Interviewer: The starting design is a nanobody against a DUF2513 domain-containing protein from Chloroflexota.

Target: MKRYMALILEILRFTERQCGDEHMIQPPEIDGYTPRQVHYHVGLCGEAGYLHVQASSKRGEFFIQSLTWQGHEELDKHRNGARS

Starting nanobody: QVQLVESGGGLVQPGGSLRLSCAASGSISDLYLMGWYRQAPGKQRELVAHIFINGETNYADSVKGRFTISRDNAKNTVYLQMNSLKPEDTAVYYCNERELGLPRTPGGLPSEYQSWGQGTQVTVSS

How does it sit?

Designer: Every structure and outcome here is computed, with nothing measured. Numbering runs sequentially along each chain, not by an antibody scheme. In the binder's CDR1, L31 rests against the target's helical L75, H78 and R79. In CDR2, F52 covers target A6 and L9, while E56 hydrogen-bonds to the backbone of target M5 and A6. CDR3 places L100 against target L9 and E10, and its R98, E99 and R104 form salt bridges with target E10, R17 and D31, respectively.

Interviewer: In the first trial, does N54D+L102T make the association less stable?

Designer: Yes, it is predicted to be less stable. Binder position 54 only grazes target M5 either way. The shorter threonine loses leucine's packing against target R17, and nearby binder L100 and P103 lose contacts too. CDR3 may be loosening, though neither swap is isolated.

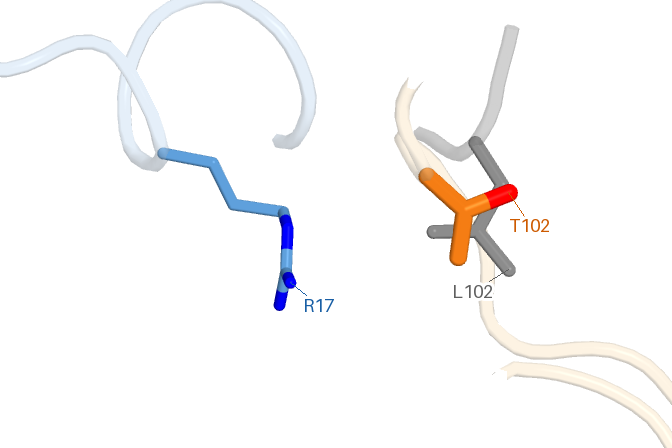
L102T beside target R17, with the old side chain gray, the new one orange and target residues blue. Dashes in these pictures mark polar contacts in a single prediction; only those that persist from model to model count as bonds in the text.

Interviewer: Does L31F+E56T+N58V improve binding, or is it a liability?

Designer: It's a large predicted liability, leaving no reliable placement. Phenylalanine may crowd leucine's site at target L75, H78 and R79, while the other swaps replace side chains that hydrogen-bond to the target backbone.

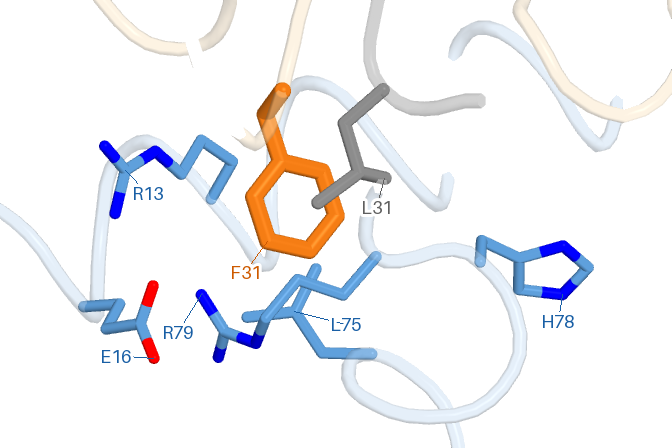
L31F with target L75, H78 and R79.

Interviewer: With I28E as the only difference, would binding stay the same?

Designer: No, predicted binding falls sharply, and the pose becomes uncertain. Binder I28 lies against target R83 and hydrogen-bonds to it through its backbone. Glutamate might seem a natural partner for arginine, so charge doesn't explain this; losing the hydrophobic side chain might.

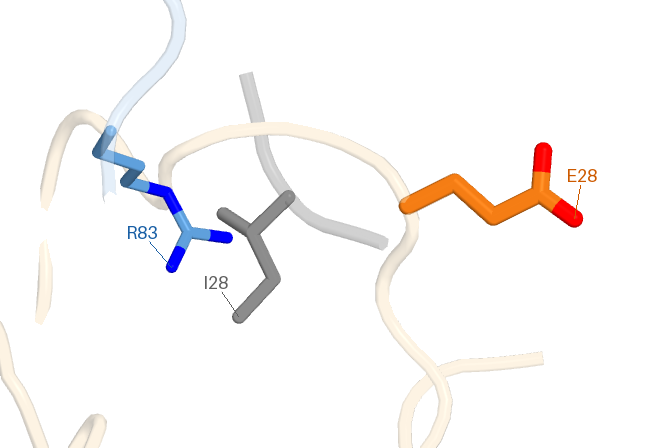
I28E overlaid on the earlier pose, with target R83.

Interviewer: Is D30I+L102P harmful or helpful?

Designer: Very harmful, the prediction suggests, with no clear docking. Binder D30 originally meets target H78, and binder L102 meets target R17. Isoleucine adds a branched, greasy group and proline restricts the backbone, so either could distort its loop.

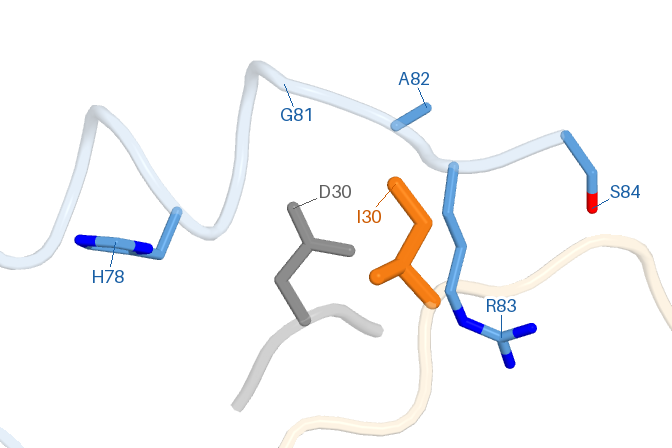
D30I overlaid on the earlier pose, with target H78, A82 and R83.

Interviewer: Does R98P+L102Q+R104Q destabilize the complex?

Designer: Yes, the modelled complex is far less stable, with no dependable pose. Both arginines go, and their salt bridges to target E10 and D31 are plausible losses, although the leucine against target R17 goes too.

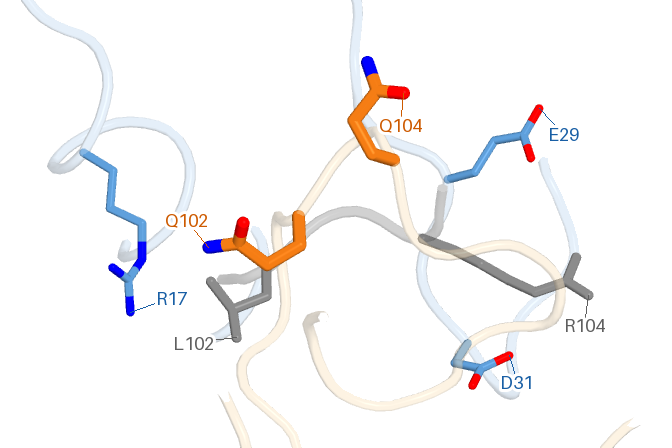
R104Q+L102Q overlaid on the earlier pose, with target R17, E29 and D31.

Interviewer: Is D30G+I53V+L102I an improvement or a liability?

Designer: It improves predicted binding and becomes the current lead. Binder G30 makes a backbone-to-backbone hydrogen bond with target H78, perhaps allowed by glycine's flexibility. Valine gives up the contact with target R83, while isoleucine keeps the packing against target R17. That arginine trades its salt bridge with binder E99 for a hydrogen bond with binder Y113. No single swap can take the credit.

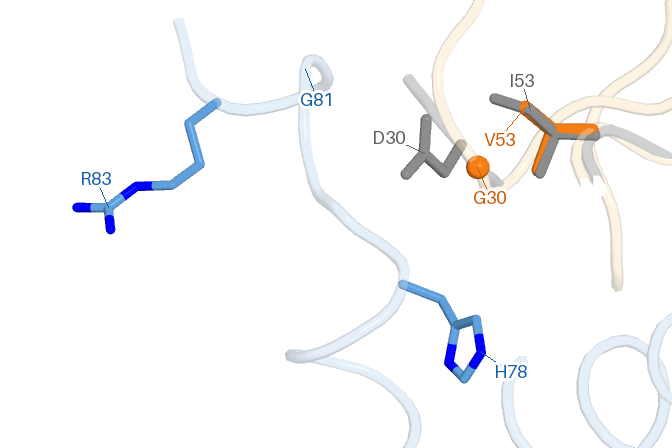
D30G+I53V with target H78, G81 and R83.

Interviewer: If E56R+T57P+G101E were the only change to that lead, would binding hold steady?

Designer: No, it is expected to drop steeply, and no trustworthy pose emerges. Arginine cannot accept glutamate's hydrogen bonds from the backbone of target M5 and A6. Binder G101, whose backbone bonds to target E10, becomes an acid beside an acid, and proline may strain CDR2.

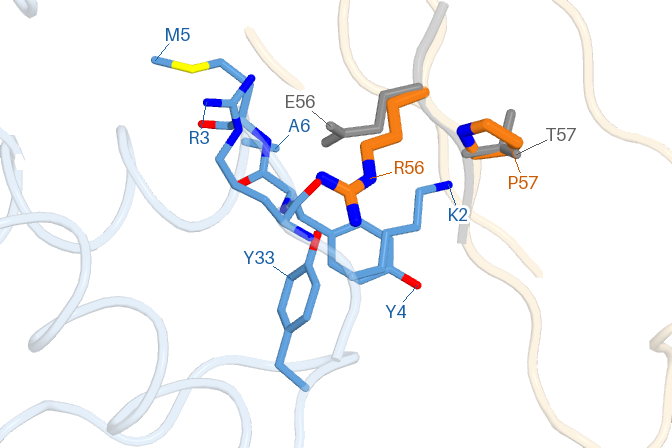
E56R+T57P overlaid on the earlier pose, with target Y4, M5 and A6.

Interviewer: Does S29T+G30E+F52E hurt or help?

Designer: It hurts predicted binding badly, leaving the placement unresolved. Binder S29 is peripheral, but G30 bonds to target H78, and binder F52 covers target A6 and L9. Putting a charge on that nonpolar patch is one likely cost.

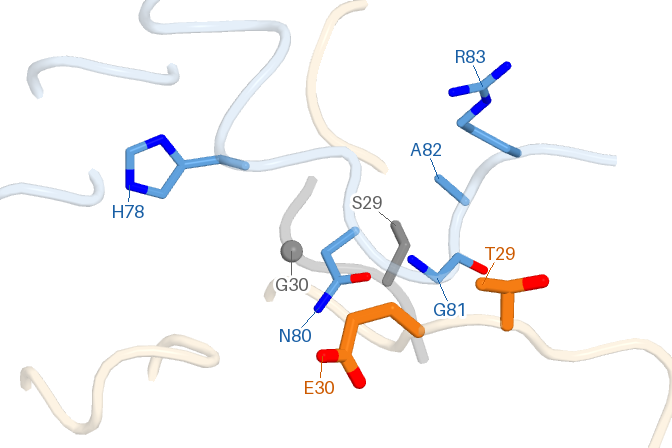
G30E+S29T overlaid on the earlier pose, with target H78, N80 and G81.

Interviewer: Does L33I make the association less stable?

Designer: No, it is computed to be more stable, and the swap joins the current lead. Leucine brushes target A6 and E10, and isoleucine brushes only A6. The contacts don't explain the gain.

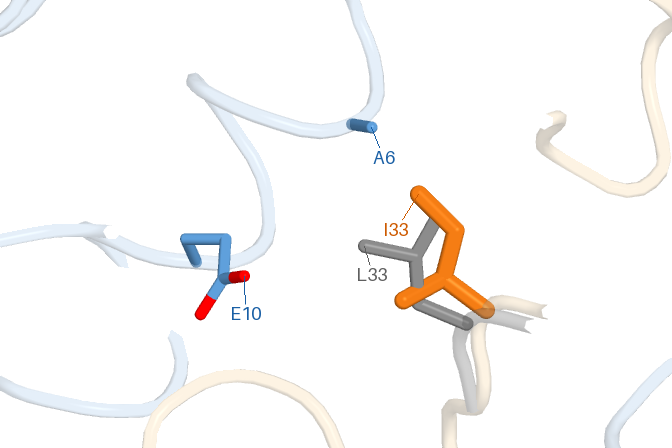
L33I with target A6 and E10.

Interviewer: Does T57S improve binding, or is it a liability?

Designer: Neither; it's about neutral in the prediction and isn't kept. Both small hydroxyl side chains merely skim target K2 and Y4, so little seems at stake.

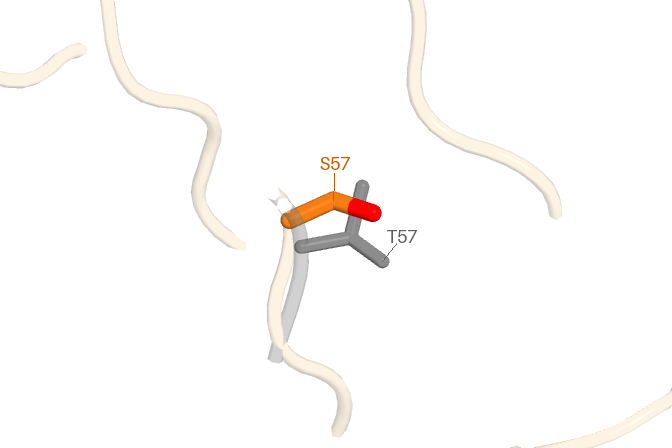
T57S, with no target residue close enough to draw.

Interviewer: Would binding remain the same with just N58A+Q114G?

Designer: No, predicted binding increases, and both swaps carry forward. Alanine gives up asparagine's hydrogen bonds to target Y4 and G32 and simply rests against G32. Binder position 114 has no lasting contact either way. Elsewhere, binder E99 regains target R17 as binder Y113 releases it, and binder L100 and R104 gain contacts. CDR3 may seat better, through either swap.

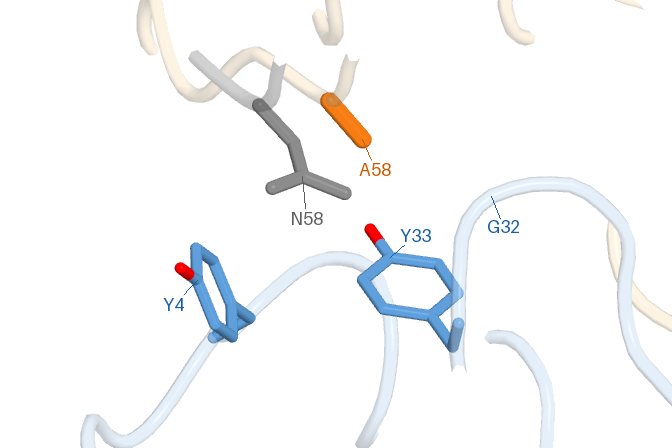
N58A with target Y4, G32 and Y33.

Interviewer: Is G30D+I102A harmful or helpful?

Designer: Strongly harmful, by the prediction. Both positions touch the target only lightly, before and after. However, binder L31 loses target L75, binder P103 loses target F14, and binder R104 loses its backbone bond to target E29, suggesting that both loops shift.

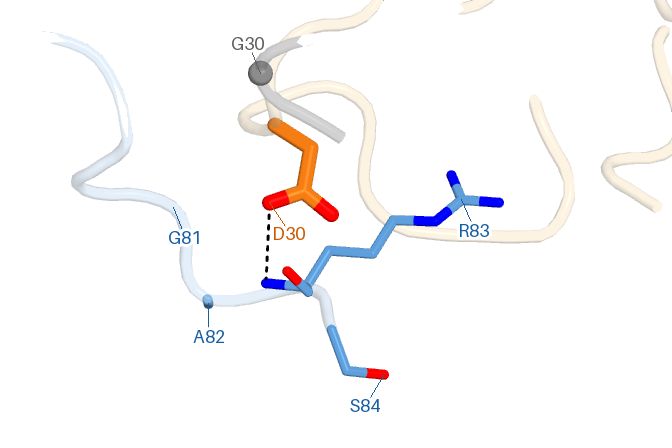
G30D with target G81, A82 and R83, the old binder overlaid on the new pose.

Interviewer: Does F52W+G101A weaken the association?

Designer: Yes, the modelled association is much weaker, with no convincing pose. Both swaps add bulk: tryptophan where phenylalanine meets target A6 and L9, and a methyl where glycine's backbone bonds to target E10. Either site may lack room.

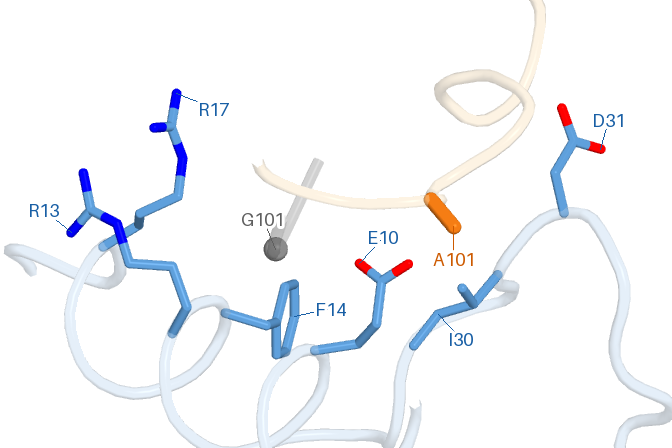
G101A overlaid on the earlier pose, with target E10, R13 and F14.

Interviewer: Is L100I+L109Y+Y113W a gain or a liability?

Designer: A large predicted liability. Isoleucine keeps target L9 and E10 and adds R13. Tyrosine gains a hydrogen bond to target D31, while tryptophan replaces one with packing. Binder E99 loses its salt bridge to target R17, which may matter more than the added contacts.

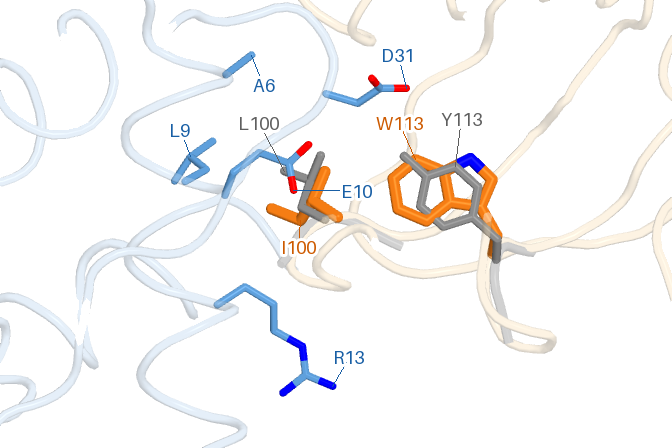
L100I+Y113W with target L9, E10, R13 and D31.

Interviewer: If only L31P+A58Y differed, would binding be unchanged?

Designer: No, computed binding decreases greatly. Proline retains target H78 but loses L75 and R79. Tyrosine adds packing against target Y4 and a hydrogen bond to the backbone of target G32, but these may not repay the lost grip on the helix.

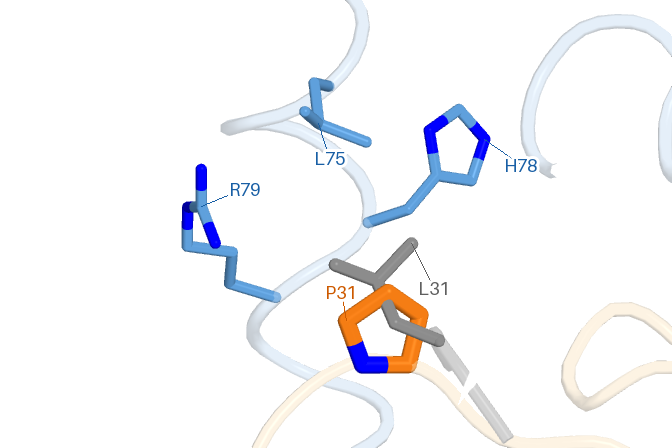
L31P with target L75, H78 and R79.

Interviewer: Is S29T+L100R+R104H harmful or helpful?

Designer: Very harmful in the prediction, with no settled docking. Binder S29 makes only glancing contact. Arginine brings charge to leucine's site against target L9 and E10, and the shorter, mostly neutral histidine is unlikely to preserve the salt bridges to target E29 and D31.

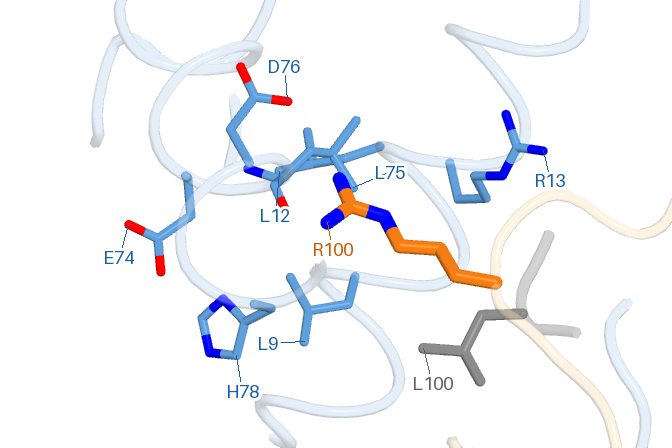
L100R overlaid on the earlier pose, with target L9, L12, R13 and L75.

Interviewer: Does G101N make the complex less stable?

Designer: Yes, predicted stability drops greatly, and the pose is unreliable. This trial isolates the glycine whose backbone bonds to target E10. The loop probably needs its small size or backbone freedom there, which also fits the trials containing G101E and G101A.

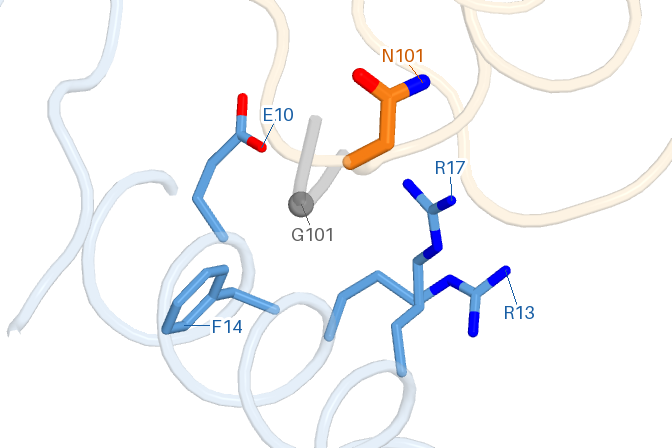
G101N with target E10, R13, F14 and R17.

Interviewer: Does L31M+E56I+L109K improve binding, or is it a liability?

Designer: It's a major liability as modelled. Methionine keeps leucine's partners, and lysine loses just a faint touch on target D31. Isoleucine meets target A6 but cannot make glutamate's hydrogen bonds, and binder H50 parts from target Y33. That suggests trouble in CDR2 without proving it.

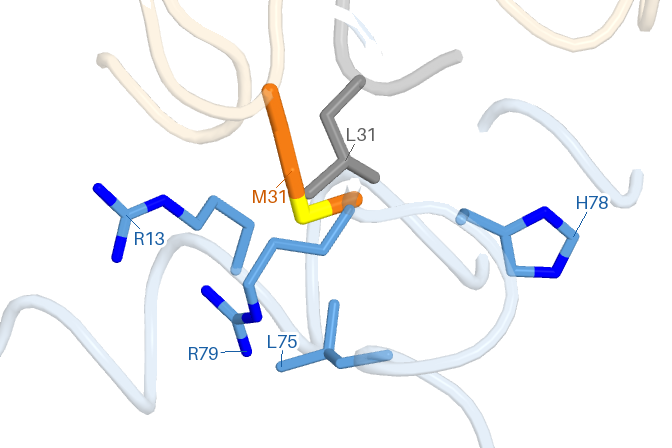
L31M with target R13, L75, H78 and R79.

Interviewer: With G30D+T57S+I102A as the only difference, would binding stay the same?

Designer: No, it is predicted to fall a long way. Aspartate settles against target G81 and A82, alanine only skims target R17, and packing against target L75, G32 and F14 is lost. T57S was neutral alone and the other two fared poorly without it, so that pair is the likelier cause.

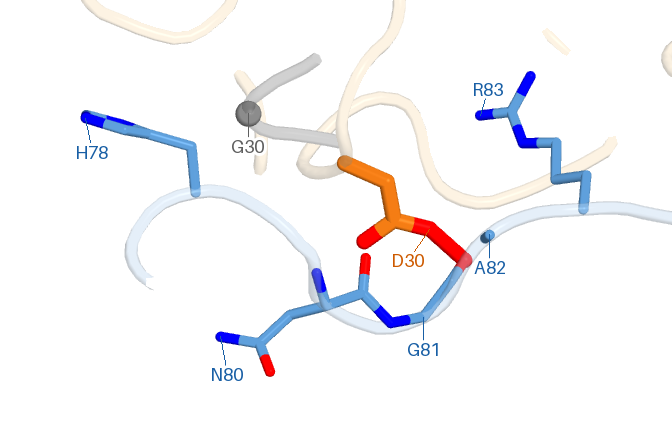
G30D with target H78, G81 and A82.

Interviewer: Which design comes out best overall?

Designer: The one carrying D30G+L33I+I53V+N58A+L102I+Q114G, predicted to bind far better than the start, with a confidently modelled interface.

Its sequence: QVQLVESGGGLVQPGGSLRLSCAASGSISGLYIMGWYRQAPGKQRELVAHIFVNGETAYADSVKGRFTISRDNAKNTVYLQMNSLKPEDTAVYYCNERELGIPRTPGGLPSEYGSWGQGTQVTVSS

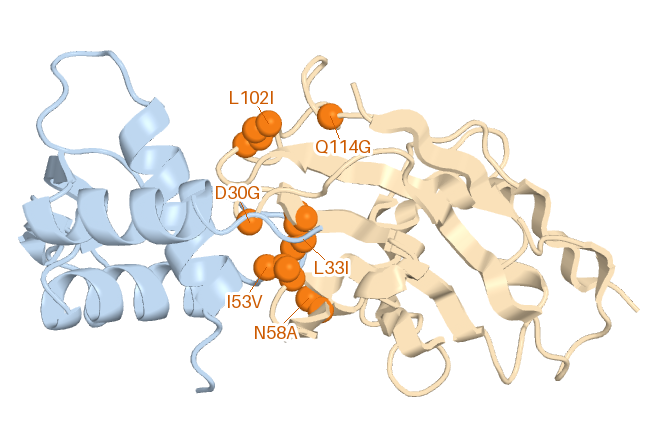
The whole final complex, target pale blue and binder pale orange, with side chains that differ from the start as orange spheres.

Interviewer: What does this target want from a binder?

Designer: The predictions favor well-fitted hydrophobic side chains on its helices: binder L31 against target L75, H78 and R79, binder F52 and L100 around target L9, and binder P103 on target F14. They also favor matched charges: binder R98 with target E10, binder E99 with target R13 and R17, and binder R104 with target E29 and D31. Hydrogen bonds complete the surface, from binder E56 to the target backbone, binder H50 to target Y33, and binder Y37 and Y113 to target D31.

Within the binder, they favor glycine at 101, isoleucine at 33 and, less certainly, small residues at 30 and 58 and leucine or isoleucine at 102. They argue against glutamate at 28, charges on the hydrophobic anchors, new prolines in the contact loops, and removing E56 or the bridging arginines. Most of those warnings come from combined swaps, so the clearest concern I28E and G101N.